# A nanobody against a Margulisiibacteriota ferredoxin

A lysine near the target's C-terminus stands out in this site: the starting nanobody surrounds it with aspartates and nonpolar side chains. The target is a ferredoxin, possibly a single domain of it, from unclassified Candidatus Margulisiibacteriota. All structures and binding effects here, however plausible, are computed rather than measured.

Target: MNPLDKIKKIQEDAKKRVSEEKLTFPIRIFVGNATCENAAGAESVYNELVKIKDEQKLDQLYIGQTGCSGRCDKEPIVQVFVENRIPTKYCEMTPEKIQKVITDHILNKKIIKEWTL

Starting nanobody: QVQLVESGGGSVQAGGSLRLSCVASGDTDSIYTMGWFRQAPGKEREGVAALITSSGRTYYADSVKGRFTVSLDNAKNTVYLQMNSLKPEDTALYYCAADDWVILLGMNVDAIDYWGQGTQVTVSA

Co-folded model of the target and the binder:
Amino acid sequence: MNPLDKIKKIQEDAKKRVSEEKLTFPIRIFVGNATCENAAGAESVYNELVKIKDEQKLDQLYIGQTGCSGRCDKEPIVQVFVENRIPTKYCEMTPEKIQKVITDHILNKKIIKEWTL
Amino acid sequence: QVQLVESGGGSVQAGGSLRLSCVASGDTDSIYTMGWFRQAPGKEREGVAALITSSGRTYYADSVKGRFTVSLDNAKNTVYLQMNSLKPEDTALYYCAADDWVILLGMNVDAIDYWGQGTQVTVSA
Repeated sequence: MNPLDKIKKIQEDAKKRVSEEKLTFPIRIFVGNATCENAAGAESVYNELVKIKDEQKLDQLYIGQTGCSGRCDKEPIVQVFVENRIPTKYCEMTPEKIQKVITDHILNKKIIKEWTL
Repeated sequence: QVQLVESGGGSVQAGGSLRLSCVASGDTDSIYTMGWFRQAPGKEREGVAALITSSGRTYYADSVKGRFTVSLDNAKNTVYLQMNSLKPEDTALYYCAADDWVILLGMNVDAIDYWGQGTQVTVSA
């Protein structure tokens, strides 16, 4: 196996493992990770979400990142998946807003419609 | 329109074991999670253990990990809590809970739809 094939194999194995892991989580939240979203503060939203998960012991929550949505004027975009339901997309997210999403949507079953796409 | 009925509470010496049962009836197809909460005198109700009915995946409070086991018998719509190595601080009224939401232990208890009436567990020193 040449070096390029070896690298591709490693990448495919990692991708498969991530896909299988998120199937075990009933709630999955993805923060956009495009260049535009990072300039709009997506990294701080992601970091706050990880902090909340750890502090509140939300073991049922998977946190991930997604690629560019093409909606830079609405970024950072956060998608919330609950089991097989249609995901809720929140726009213009901030660390303060993601705290509210966790409190209201995740812990009280109340979607914050004012922030959805 | 889900009814939850607990049983199996009682008194036991520290180090002992008890097994709680909770039978769900009614519109049980709408339930995604089932589990157990407890309330000691003068304290707020707290989550103990829960499971997701479709996958069987379980979740536990840190204070009971390794000692308590939650399980489900789908054919009987019954969730169990096996409590081993019981301590006096486990003394509480234990409630069965169920909800159509996929998080149970971290939820605001006021948002949880279905509760049993509770069964007392008393652990003496």

Numbering runs sequentially along each chain, not by an antibody scheme. The lysine is target K109, and it meets the binder's CDR3, which also covers a nonpolar patch around target I27, V82 and I106. Residues belong to the binder unless marked as the target's. Each round makes replacements in the baseline, the best design so far.

## CDR3 and the nonpolar patch

Round 1. What does W101F do in CDR3?

Result: It is predicted to boost binding and is carried forward. Tryptophan packs against target V82, R85, H105, I106 and K109 and hydrogen-bonds to the I106 backbone. Phenylalanine keeps only target V82 and K109, and framework D62 loses its salt bridge to target K57. These losses do not explain the gain, though the smaller ring may fit more easily.

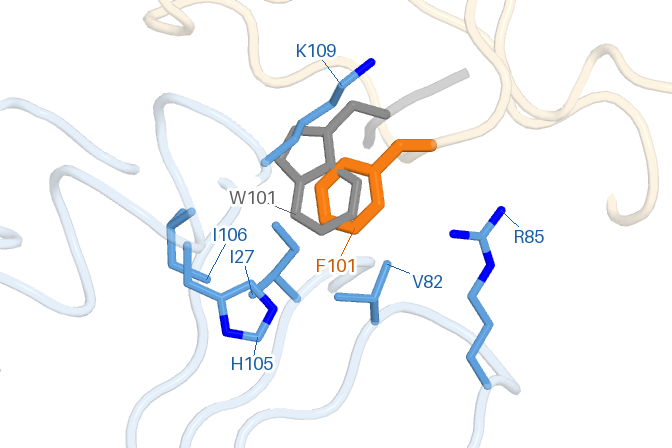
W101F near target V82, I106 and K109, with the old side chain gray, the new one orange and target residues blue. These views use one predicted model apiece and draw its polar contacts as dashes; the discussion ignores those that don't recur across predictions.

Round 2. How does D99N+L104I+N108T compare, all in CDR3?

Result: It ranks lower and is dropped. N99 offers target K109 a hydrogen bond in place of a salt bridge. I104 retains leucine's packing and adds target L107, while T108 preserves the hydrogen bonds to target L107 and N108. The lost charge is a plausible cause, but is not tested alone.

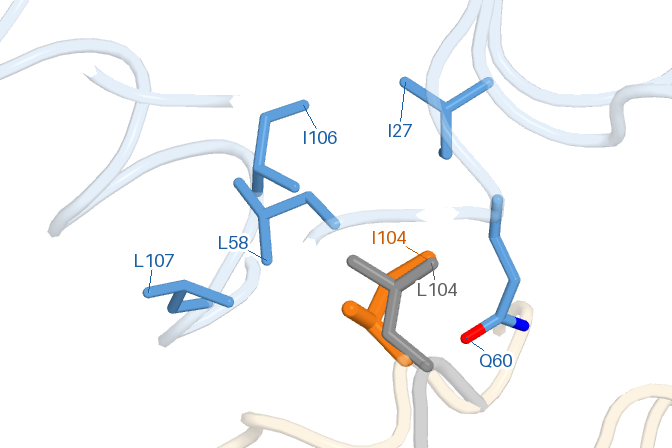
L104I beside target I27, Q60 and L107.

Round 3. What follows from Y59M+L104D+D113T?

Result: The variant underperforms badly in silico, with no reliable placement on the target. Previously, Y59 in CDR2 lay against target P26 and Q60, L104 against target I27 and Q60, and D113 paired with target K109. Putting charge on a nonpolar surface and removing a salt bridge could both hurt.

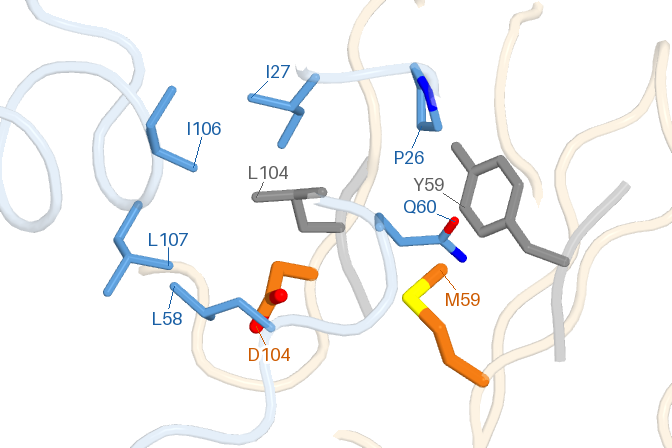
L104D and Y59M near target P26, I27 and Q60.

Round 4. And L104G alone?

Result: It is predicted to impair binding severely, and no dependable complex emerges. Glycine has no side chain to cover target I27 and Q60, and may also loosen the loop.

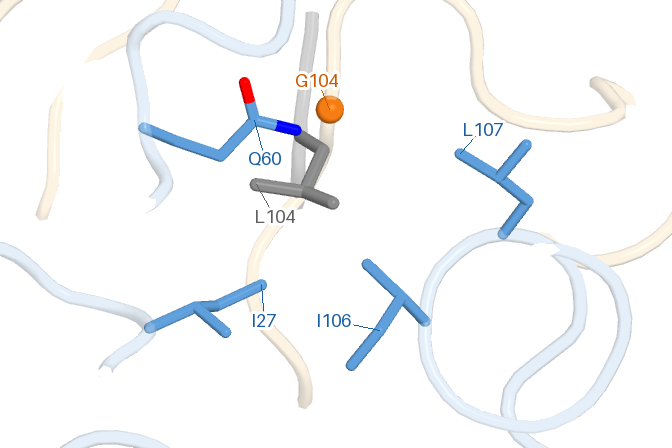
L104G near target I27 and Q60.

Round 5. Where does Y59N+F101L+L104I land?

Result: It ranks about level, so the baseline stays. N59 gives up target P26 but hydrogen-bonds to target Q60, L101 trades target V82 for R85, and I104 packs as leucine does. Framework salt bridges form with target K57 and D59, so gains and losses may cancel.

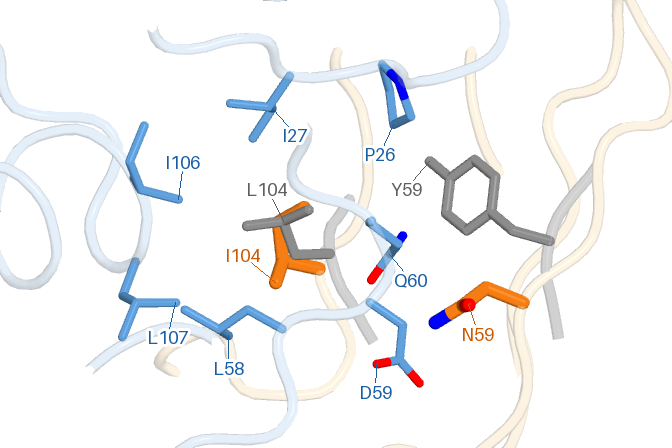
L104I and Y59N near target I27, D59 and Q60.

Round 6. What about F101L+V102P+G106Q?

Result: This better predicted binder becomes the baseline. L101 again trades target V82 for R85. P102 keeps valine's contacts with target P26, I27 and V82, adds E83, and may stiffen the loop. Where glycine only grazes target L107, Q106 rests on target L58 and hydrogen-bonds to the target's K57 backbone. The framework salt bridges appear here too, and no single replacement can take the credit.

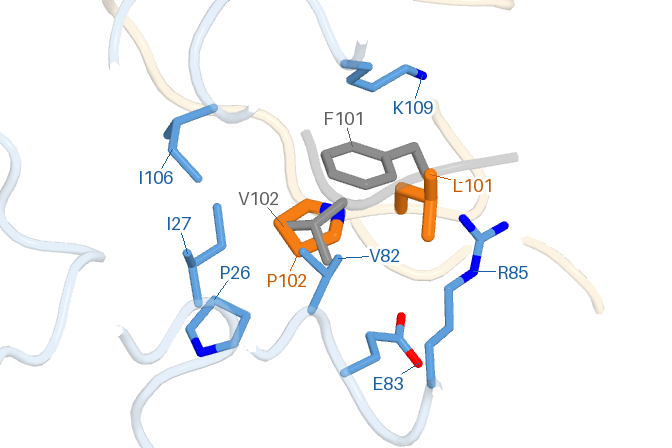
V102P and F101L near target P26, V82 and R85.

## The CDR loops and the polar rim

Round 7. How does S54R+L101F+L104Q fare?

Result: It outperforms the baseline in silico and replaces it. In CDR2, S54 has no lasting contact, whereas arginine reaches target E83 in a salt bridge. F101 packs against target I27, V82, I106 and K109. Q104 leaves target I27, hydrogen-bonds to target Q60 and lies along target I106 and L107, which may suit a long, neutral side chain with a polar tip. Any of these could contribute.

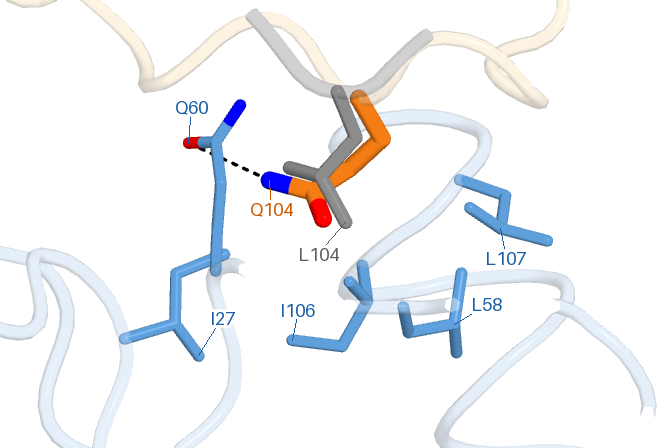
L104Q among target Q60, I106 and L107.

Round 8. What is the effect of R54Y+R57V+D99S?

Result: The combination is predicted to diminish binding sharply and is discarded. Y54 reduces the salt bridge with target E83 to a hydrogen bond and packing. V57 loses arginine's hydrogen bond to the target's T24 backbone, and S99 scarcely reaches target K109. D100 picks up that lysine, apparently without making up for the losses.

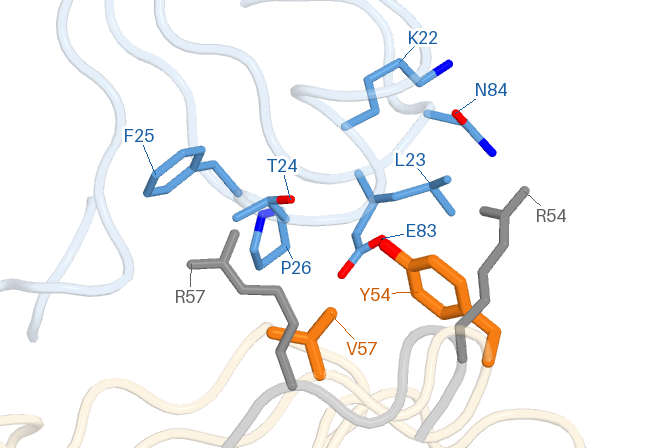
R54Y and R57V near target T24 and E83.

Round 9. What happens with M107I in CDR3?

Result: It is a poorer predicted binder. Methionine spans target L107 and K109, but the shorter, branched isoleucine reaches only the former. Q104 also loses its hydrogen bond to target Q60. Reach seems to matter here.

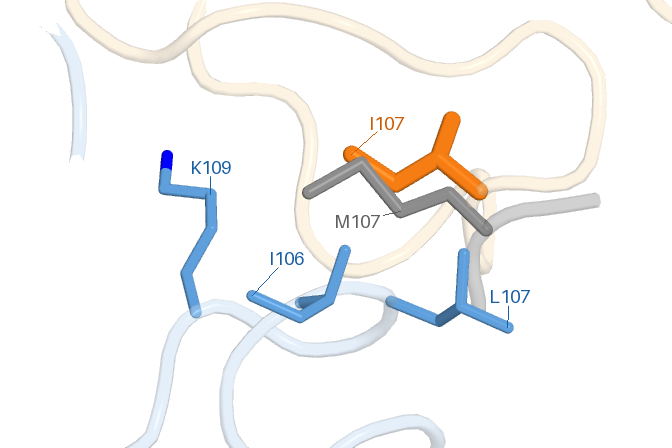
M107I beside target L107 and K109.

Round 10. And Y32V in CDR1?

Result: It is predicted to improve binding and joins the baseline. Tyrosine only brushes target E83, while valine packs against it. A compact side chain may let this edge settle closer.

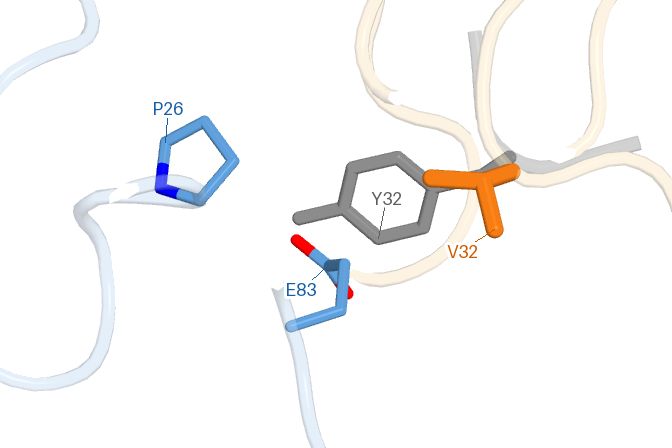
Y32V near target P26 and E83.

## Around binder positions 59 and 101

Round 11. How does F101H compare?

Result: It ranks lower. Histidine keeps target V82 and K109 but loses I27 and I106, and neighboring D100 loses a salt bridge to target R85. A smaller, polar ring probably suits this greasy patch less well.

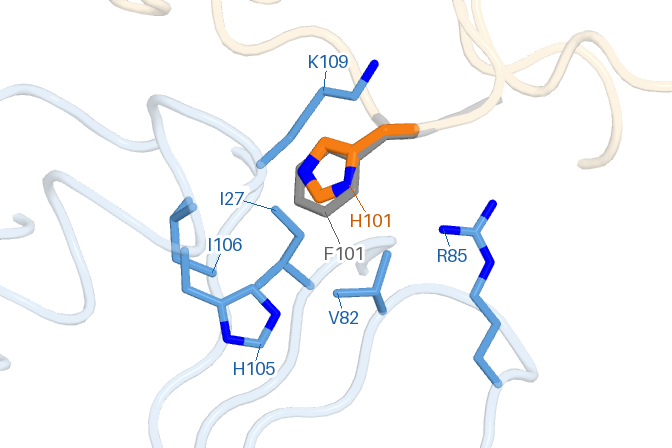
F101H among target I27, V82, I106 and K109.

Round 12. What does Y59L do in CDR2?

Result: It underperforms in silico. Tyrosine covers target D59 and Q60, leucine only Q60. R57 gains contacts, but I103 and Q104 lose hydrogen bonds to target Q60, and D100 its salt bridge to target R85. The ring may help keep this region aligned, although round 5 tolerates asparagine alongside other replacements.

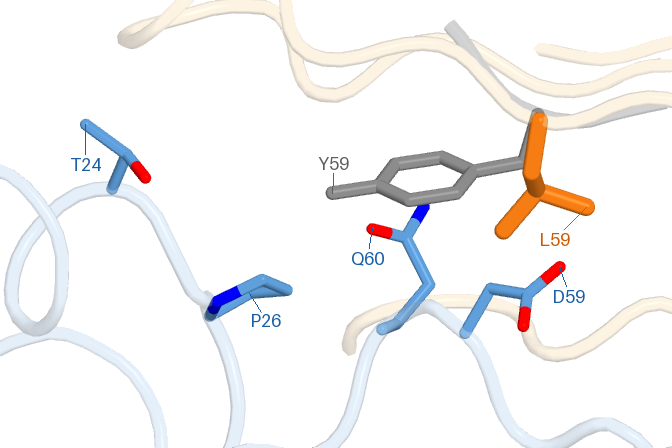
Y59L beside target D59 and Q60.

Round 13. Where does S55D+R57L+F101K land?

Result: It ranks far lower, without a credible binding pose. S55 only skims target T24, but R57 hydrogen-bonds to it, which a leucine side chain cannot do. K101 would bring positive charge into the nonpolar patch near target R85 and K109, a likely but unisolated penalty.

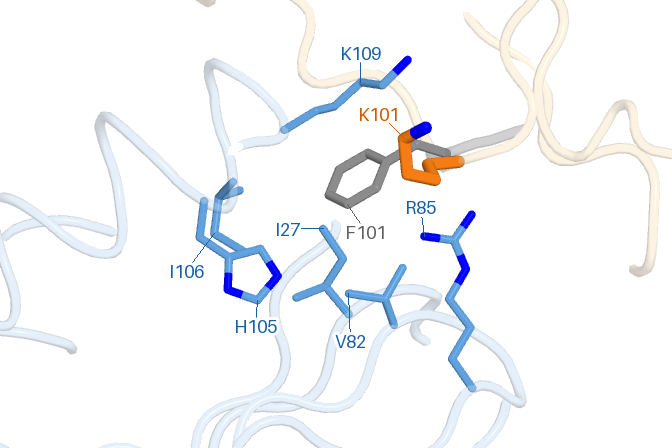
F101K, laid onto the earlier design's pose, near target V82, R85 and K109.

Round 14. What follows from Y59I+D100W+F101K?

Result: This is a much poorer predicted binder, again with no trustworthy pose. It removes the ring lying on target D59 and Q60, the acid paired with target R85, and the ring in the nonpolar patch. Lysine at 101 is shared with round 13, which is suggestive but not proof.

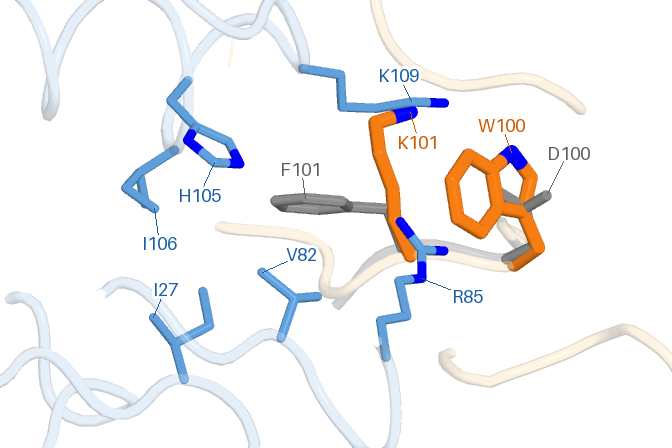
F101K and D100W, laid onto the earlier design's pose, near target R85, I106 and K109.

Round 15. And F101I alone?

Result: It is predicted to impair binding. Like histidine, isoleucine holds target V82 and K109 but misses I27 and I106. Being nonpolar is apparently not enough without phenylalanine's reach and shape.

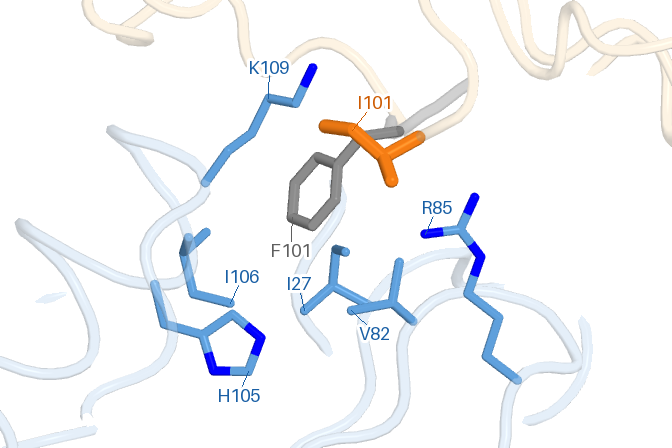
F101I among target I27, V82, I106 and K109.

## The CDR3 loop and its neighbors

Round 16. How does I52L+D99S+P102N fare?

Result: It underperforms heavily in silico, and its placement is unresolved. In the baseline, I52 and P102 both press on target P26, P102 also covers target I27 and V82, and D99 pairs with target K109. Altered packing, a freer loop and lost charge could each be responsible.

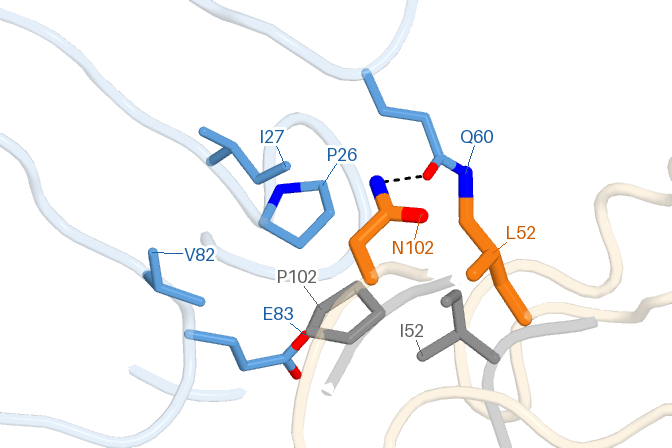
P102N and I52L near target P26, I27 and V82.

Round 17. What does F101W do in this setting?

Result: It is predicted to diminish binding, consistent with round 1. Tryptophan regains target R85, H105 and the hydrogen bond to the I106 backbone, but gives up packing on target I27 and I106. The larger ring may sit less snugly.

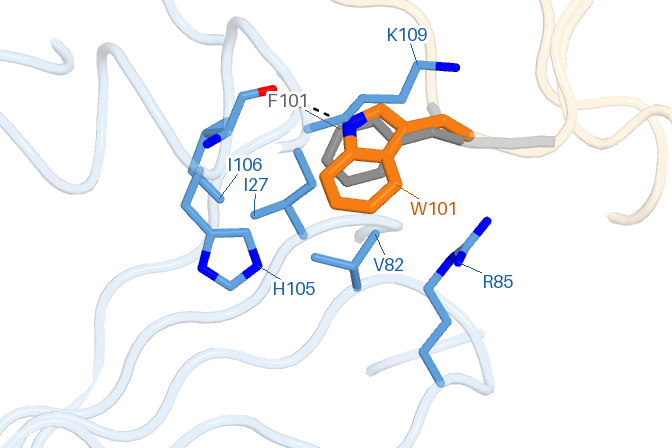
F101W among target I27, R85, H105 and I106.

Round 18. What about Q104G?

Result: It ranks lower, leaving the baseline unchanged. Glutamine's hydrogen bond to target Q60 and its packing on target I106 and L107 vanish, as does the I103 backbone bond to target Q60. As in round 4, this position seems to need a side chain.

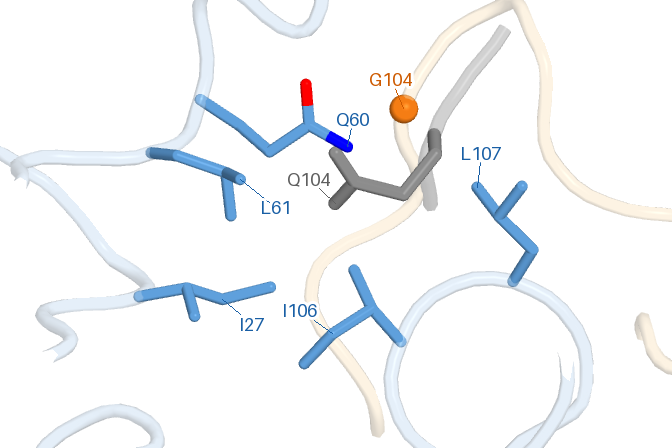
Q104G near target Q60, I106 and L107.

## What this target wants

The best design comes from round 10 and carries Y32V+S54R+W101F+V102P+L104Q+G106Q. It ranks far higher than the start, with a confidently modelled interface.

Final nanobody: QVQLVESGGGSVQAGGSLRLSCVASGDTDSIVTMGWFRQAPGKEREGVAALITRSGRTYYADSVKGRFTVSLDNAKNTVYLQMNSLKPEDTALYYCAADDFPIQLQMNVDAIDYWGQGTQVTVSA

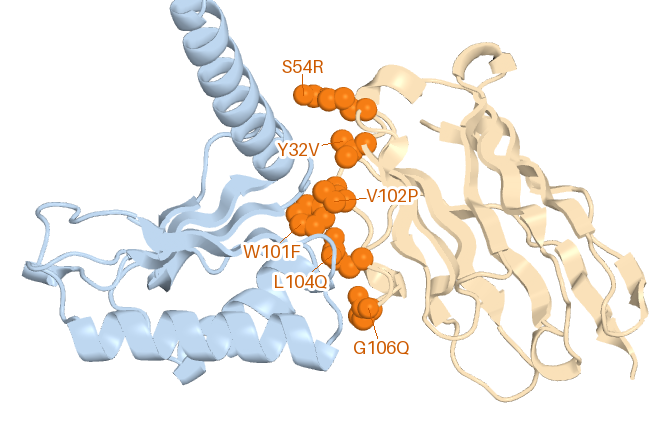
The final complex, with the target pale blue, the binder pale orange and side chains that differ from the start as orange spheres.

The predictions favor a CDR3 with phenylalanine at 101, covering target I27, V82, I106 and K109. They also favor long, neutral side chains at 104 and 107, tyrosine at 59 against target D59 and Q60, and compact valine at 32.

Other preferences rest on combined replacements and are less certain. These are proline at 102, glutamine at 106 reaching the target backbone, and arginines at 54 and 57, which finally hydrogen-bond to target N84 and T24. The same caution applies to aspartates at 99 and 113 for target K109, and at 100 for target R85.

The predictions argue against glycine at 104, isoleucine at 107, leucine at 59, and tryptophan, histidine or isoleucine at 101. More tentatively, they disfavor putting charge into the nonpolar patch or removing the acids that face target K109.